# Fitting a nanobody to a charged helical surface

The target, a small hydrophilic bacterial protein, presented helices on which acidic and basic side chains surrounded a few aliphatic ones. Any binder faced the problem of displacing water from this polar surface while accommodating charges of both signs.

Target sequence: MSGYSKEKADKLIAQHEANAAKIQQEADDLNTSGGTHPGKNAEVAELERDAQRARDKAAAVKELKKHHGD

Starting nanobody: QVQLVESGGGLVQAGGSLRLSCAVSGRTFSRYTMGWFRQAPGKEREFVAGINRSKDTTYVADSAKGRFTISRDNAKNSVYLQMDSLKPEDTALYYCAATRYDPLSEDEFLDNMNYWGQGTQVTVSS

Binding was never measured; all structures and effects were computed predictions. Numbering is sequential along each chain and follows no antibody scheme.

Initially, CDR3 supplied most of the interface. Its Arg100 formed salt bridges with target Glu46 and Asp50, and its Tyr101 lay against target His16, Asn19, Ile23 and Ala54. Each mutant was compared with its parent, the best design up to that point.

## Asn100 and Leu103

With asparagine in place of Arg100 and leucine in place of Pro103, the nanobody was predicted to bind worse. Asn100 hydrogen-bonded to target Asp50 but could not replace arginine's salt bridges. Pro103 had grazed target Lys22, whereas leucine found no lasting partner. The binder shifted, and its Tyr101 left target His16.

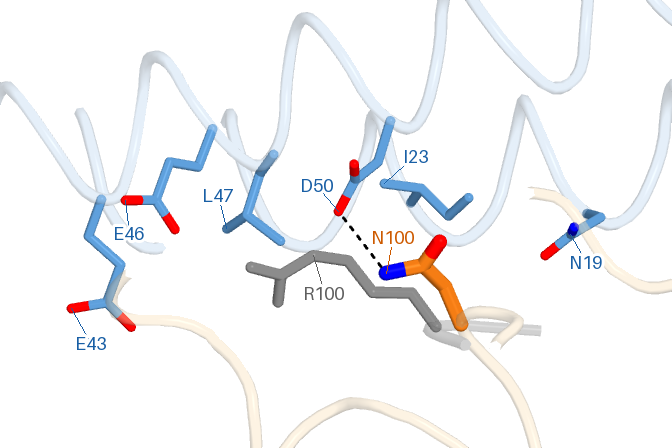
Asparagine (orange) in place of Arg100 (gray), with target residues in blue, including Ile23, Glu46 and Asp50. The close-ups each come from a single predicted structure, whose polar contacts are dashed; some don't hold up in repeat predictions, and the text doesn't count them.

## Phe100

Phenylalanine in place of Arg100 was predicted to be strongly deleterious. Arginine had combined its salt bridges with packing against target Ile23 and Leu47. The mutant could not be placed reliably, perhaps because a nonpolar ring offered the acids nothing.

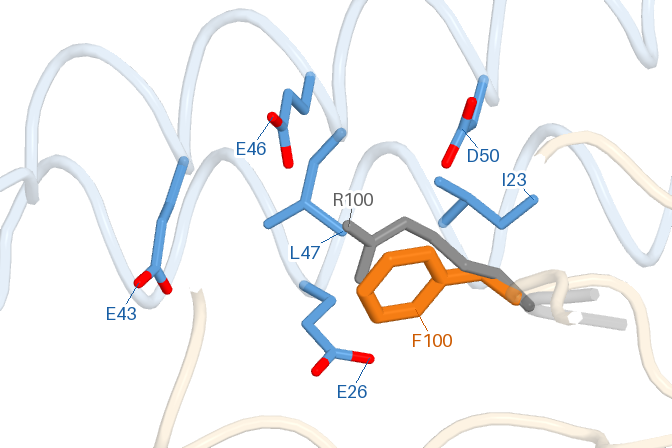
Phenylalanine in place of Arg100, with target Ile23, Glu46, Leu47 and Asp50.

## Asn100

Alone, asparagine in place of Arg100 had a negative predicted effect. It touched target Ile23 and Asp50 but gave up Leu47 and the salt bridges. A new bridge from binder Arg31 to target Glu26 apparently did not compensate.

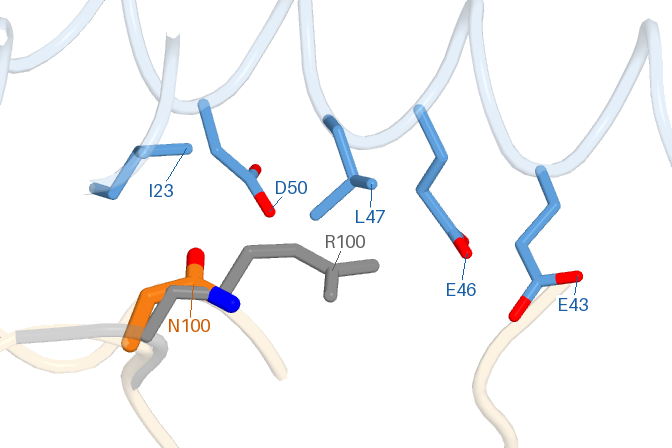
Asparagine in place of Arg100, with target Ile23, Leu47 and Asp50.

## Leu112

The modelled interface deteriorated sharply with leucine in place of Asn112 in CDR3. Asparagine had only brushed target Gln15 and His16, yet the mutant had no dependable binding position. Such slight contacts did not explain the loss.

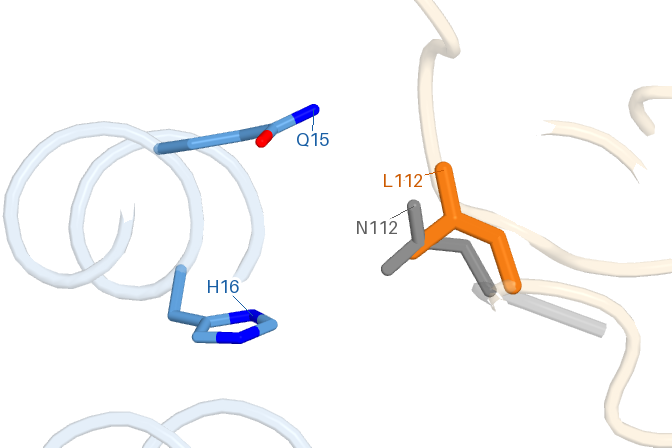
Leucine in place of Asn112, with target Gln15 and His16.

## Ala27 and Glu29

Alanine in place of Arg27 and glutamate in place of Phe29, both in CDR1, were together predicted to be beneficial. Arginine had skimmed target Pro38, Gly39 and Glu43, and phenylalanine had rested on target Leu30; neither replacement made steady contact. Binder Tyr115 gained packing against target Glu46, but the source of the benefit was unclear. This mutant became the parent.

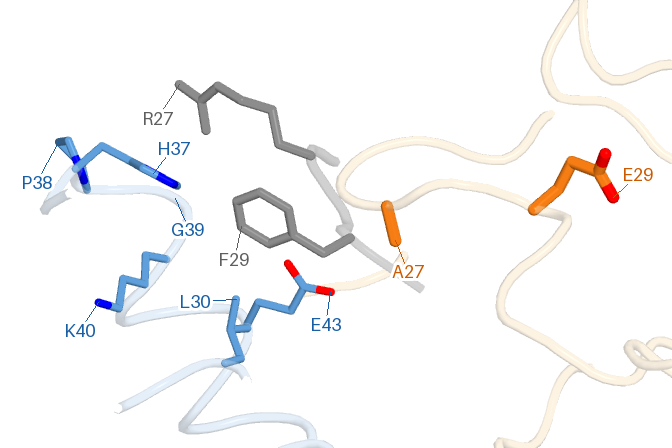
Alanine in place of Arg27 and glutamate in place of Phe29, with target Leu30, Pro38 and Glu43.

## Ile100 and Tyr112

Isoleucine in place of Arg100, with tyrosine in place of Asn112, was expected to hurt badly. No trustworthy complex emerged. Isoleucine could not form arginine's salt bridges, but both positions had already proved sensitive, so either mutation could have been responsible.

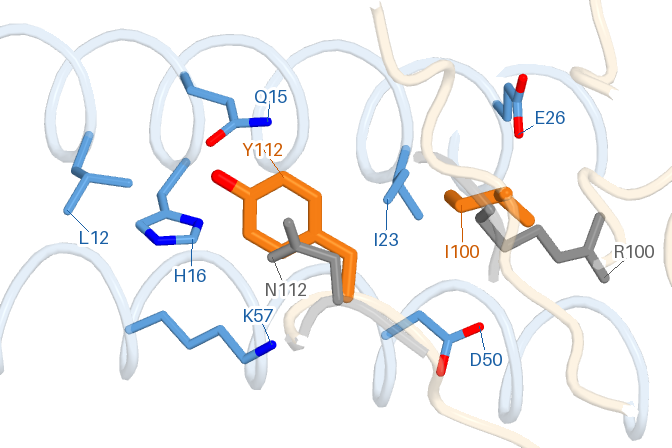
Isoleucine in place of Arg100 and tyrosine in place of Asn112, overlaid on the parent's pose, with target His16, Ile23 and Asp50.

## Asp105

Aspartate in place of Ser105 improved the modelled interface. This CDR3 serine had lacked a steady partner, whereas the carboxylate formed a salt bridge with target Lys8, probably anchoring the loop. Among other changes, binder Tyr101 traded its hydrogen bond to target His16 for one to the backbone of target Asp50. The mutation was carried forward.

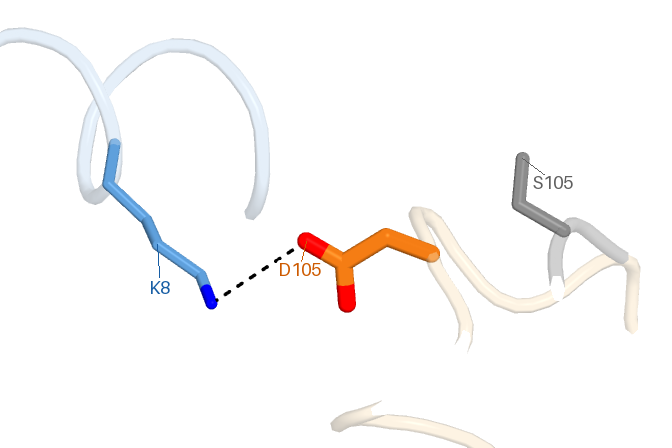
Aspartate in place of Ser105, with target Lys8.

## Glu114

The mutant with glutamate in place of Asn114 in CDR3 was predicted to bind far worse. A hydrogen bond to target Arg53 became a salt bridge, but binder Arg100 lost its bridge to target Glu46, and binder Tyr101 left target Lys57. The new pair may have disturbed more valuable contacts.

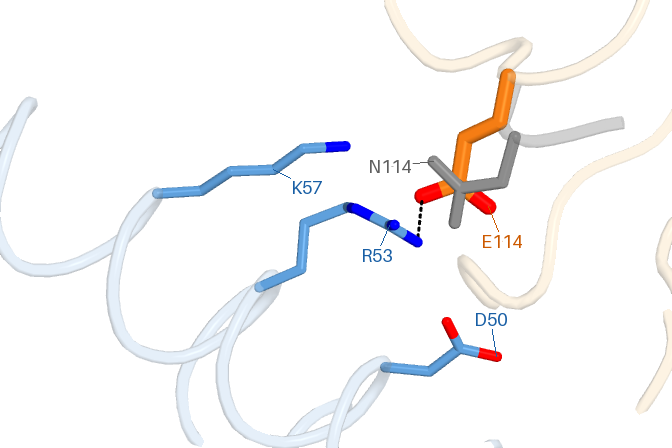
Glutamate in place of Asn114, with target Asp50, Arg53 and Lys57.

## Tyr100 and His111

The predicted effect of tyrosine in place of Arg100, with histidine in place of Asp111, was strongly negative. Tyrosine kept the packing and hydrogen-bonded to target Glu46 and Asp50, while His111 retained a backbone hydrogen bond to target Lys57. The missing salt bridges were a likely cause, though neither mutation was tested alone.

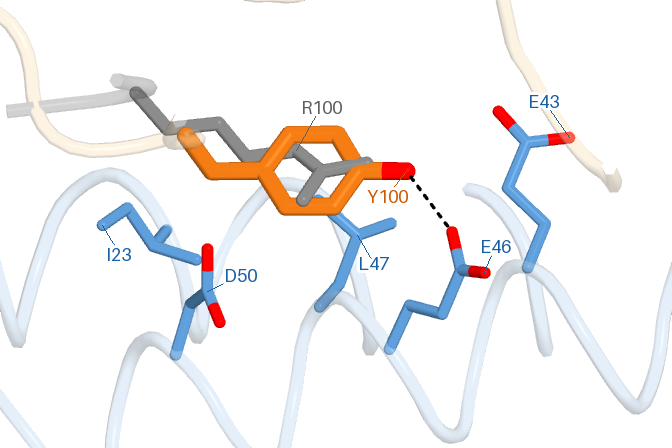
Tyrosine in place of Arg100, with target Ile23, Glu46 and Asp50.

## Met28

Methionine in place of Thr28 was predicted to be neutral and was not kept. Neither side chain at this CDR1 position engaged the target steadily.

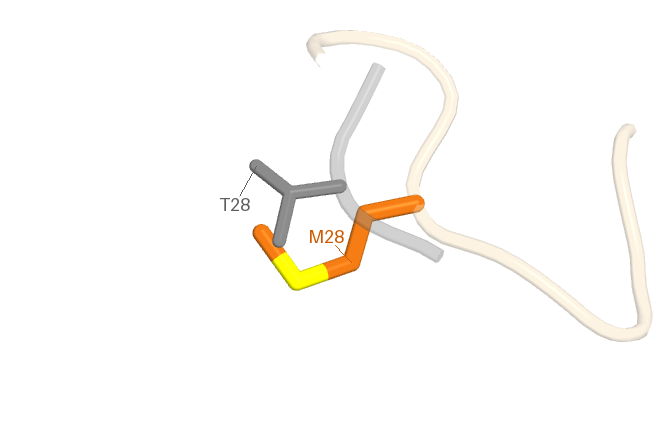
Methionine in place of Thr28, with no target residue near enough to draw.

## Thr111

Threonine in place of Asp111 left predicted binding about the same, and the parent stood. The hydrogen bond to target Lys57 survived, presumably because it came from the CDR3 backbone.

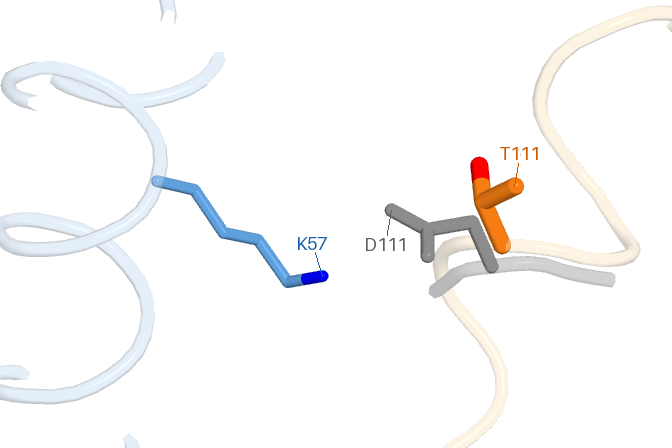
Threonine in place of Asp111, with target Lys57.

## Arg27

Restoring arginine in place of Ala27 was expected to help. Where alanine had made no lasting contact, the long cationic side chain formed a salt bridge with target Glu43 and hydrogen-bonded to His37 in a target loop. It had scarcely reached the target originally, suggesting that the intervening mutations had changed its setting. This mutant became the parent.

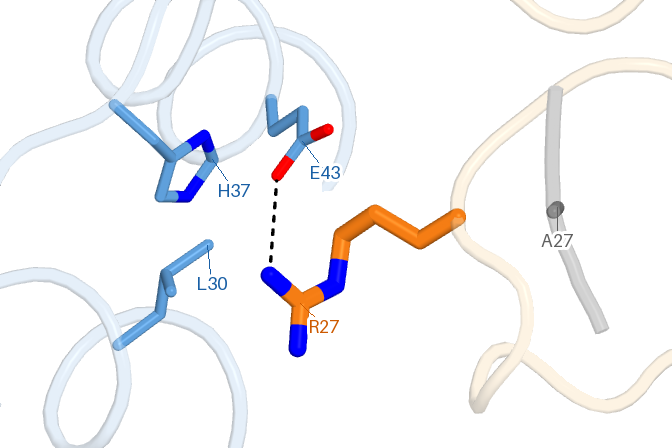
Arginine in place of Ala27, with target Leu30, His37 and Glu43.

## Thr105

Threonine in place of Asp105 was predicted to be deleterious. The salt bridge to target Lys8 disappeared and the binder shifted. Like serine, threonine found no steady partner, suggesting that a hydroxyl could not stand in for the charge.

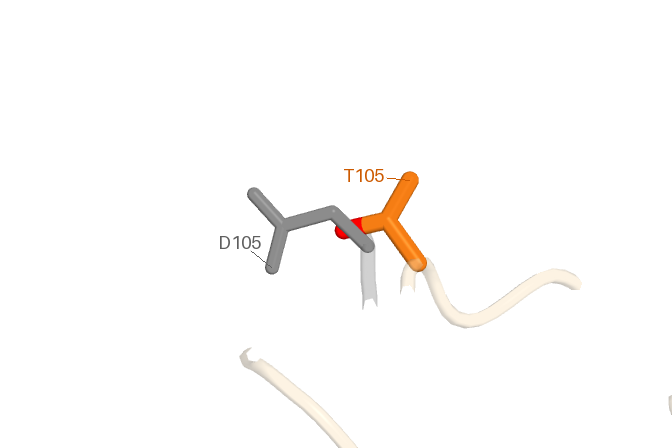
Threonine in place of Asp105, with the parent overlaid on the new pose and no target residue near enough to draw.

## Trp101 and Val102

Tryptophan in place of Tyr101, with valine in place of Asp102, had a neutral predicted effect and was not adopted. The larger ring left target Ile23 but reached target His16 and Arg53. Valine kept the backbone hydrogen bonds to target Gln15 and Asn19 while losing the salt bridge to Lys22.

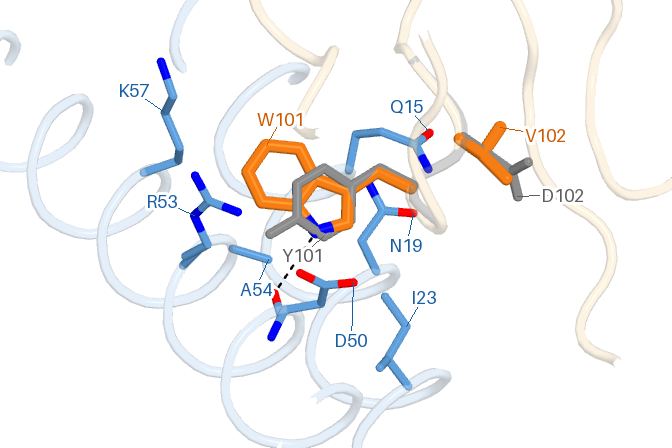
Tryptophan in place of Tyr101 and valine in place of Asp102, with target Gln15, Asn19, Ile23 and Arg53.

## Val102

With only valine in place of Asp102, the nanobody was predicted to bind worse. Links to target Lys22 and Gln15 were lost, the binder moved, and its Tyr101 left target Ile23 and Asp50. Tryptophan had apparently offset valine's cost in the preceding mutant.

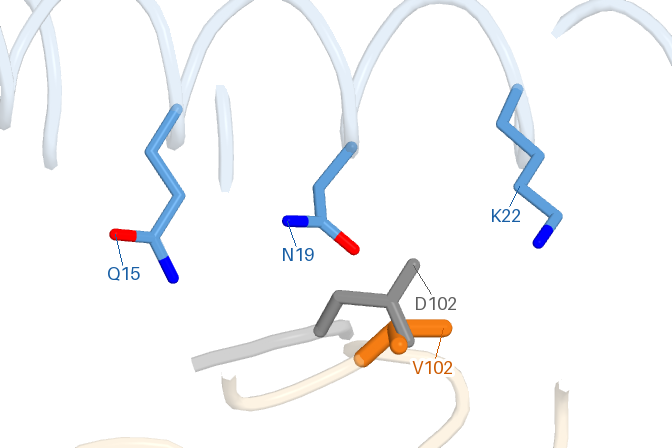
Valine in place of Asp102, with target Gln15, Asn19 and Lys22.

## Asp99 and Trp101

Aspartate in place of Thr99, with tryptophan in place of Tyr101, made the modelled interface deteriorate severely. Previously unengaged, position 99 gained a salt bridge to target Arg53. However, tryptophan lacked tyrosine's hydrogen bonds to the target backbone, and binder Arg100 lost packing against target Ile23 and Glu46. As with binder Glu114, the new bridge may have displaced neighbouring contacts, although the two mutations were not separated.

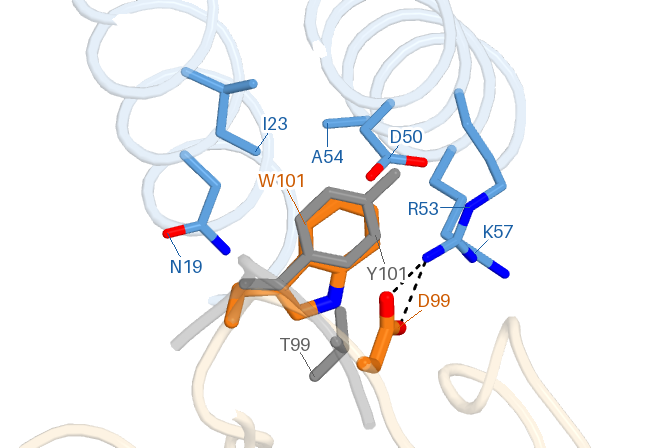
Aspartate in place of Thr99 and tryptophan in place of Tyr101, with target Ile23, Asp50 and Arg53.

## Phe27 and Val105

Phenylalanine in place of Arg27, with valine in place of Asp105, was expected to hurt greatly. The ring lay against target Ala42, Glu43 and Glu46, valine found no partner, and the binder shifted. Packing seemingly could not repay the lost salt bridges to target Glu43 and Lys8.

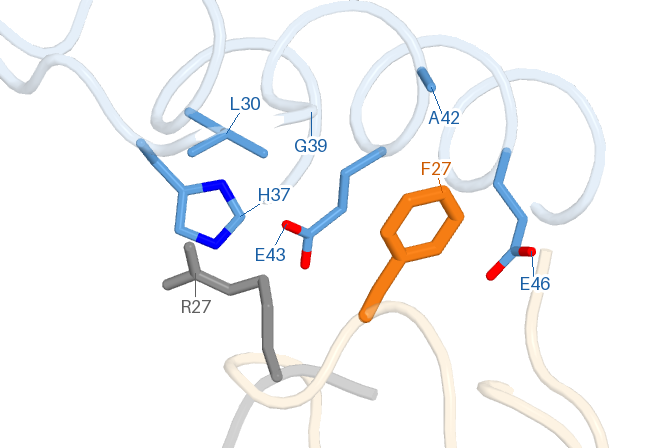
Phenylalanine in place of Arg27, with target Ala42, Glu43 and Glu46.

## Lys100

Lysine in place of Arg100 had a strongly negative predicted effect. Despite its charge, it bridged to neither target Glu46 nor Asp50 and touched only Leu47. Arginine's broad guanidinium group was probably needed to span both acids. Why lysine cost more than asparagine had in an earlier parent remained unclear.

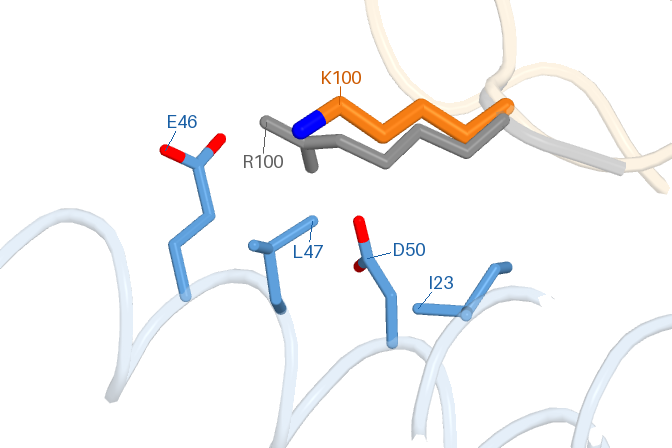
Lysine in place of Arg100, with target Ile23, Glu46, Leu47 and Asp50.

## The design with Glu29 and Asp105

The best design was the parent with Arg27 restored. It differed from the start only by glutamate in place of Phe29 and aspartate in place of Ser105, and was predicted to bind far better, with a confidently modelled interface.

Final sequence: QVQLVESGGGLVQAGGSLRLSCAVSGRTESRYTMGWFRQAPGKEREFVAGINRSKDTTYVADSAKGRFTISRDNAKNSVYLQMDSLKPEDTALYYCAATRYDPLDEDEFLDNMNYWGQGTQVTVSS

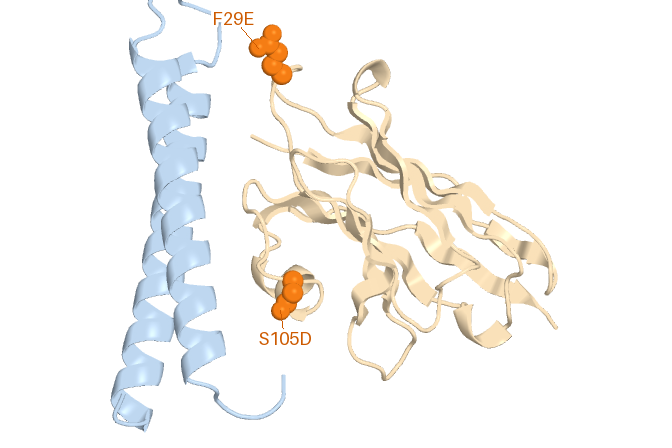
The final complex, with the target pale blue, the binder pale orange and side chains that differ from the start as orange spheres.

The predictions favored precisely placed complementary charges, above all binder Arg100 spanning target Glu46 and Asp50. They also favored arginine at binder position 27 for target Glu43, and aspartates at 102 and 105 for target Lys22 and Lys8, respectively. An aromatic ring at binder position 101 supplied central packing, while binder Leu104, never varied, covered target Leu12 and its neighbours. Binder positions 28 and 111 tolerated the single mutations tried.

The predictions argued against any tested replacement of binder Arg100, even lysine, against leucine at 112, and generally against exchanging paired charges for uncharged side chains. Both mutants that added an acid opposite target Arg53 were predicted to bind far worse, so a new salt bridge appeared useful only when it spared the key contacts around it.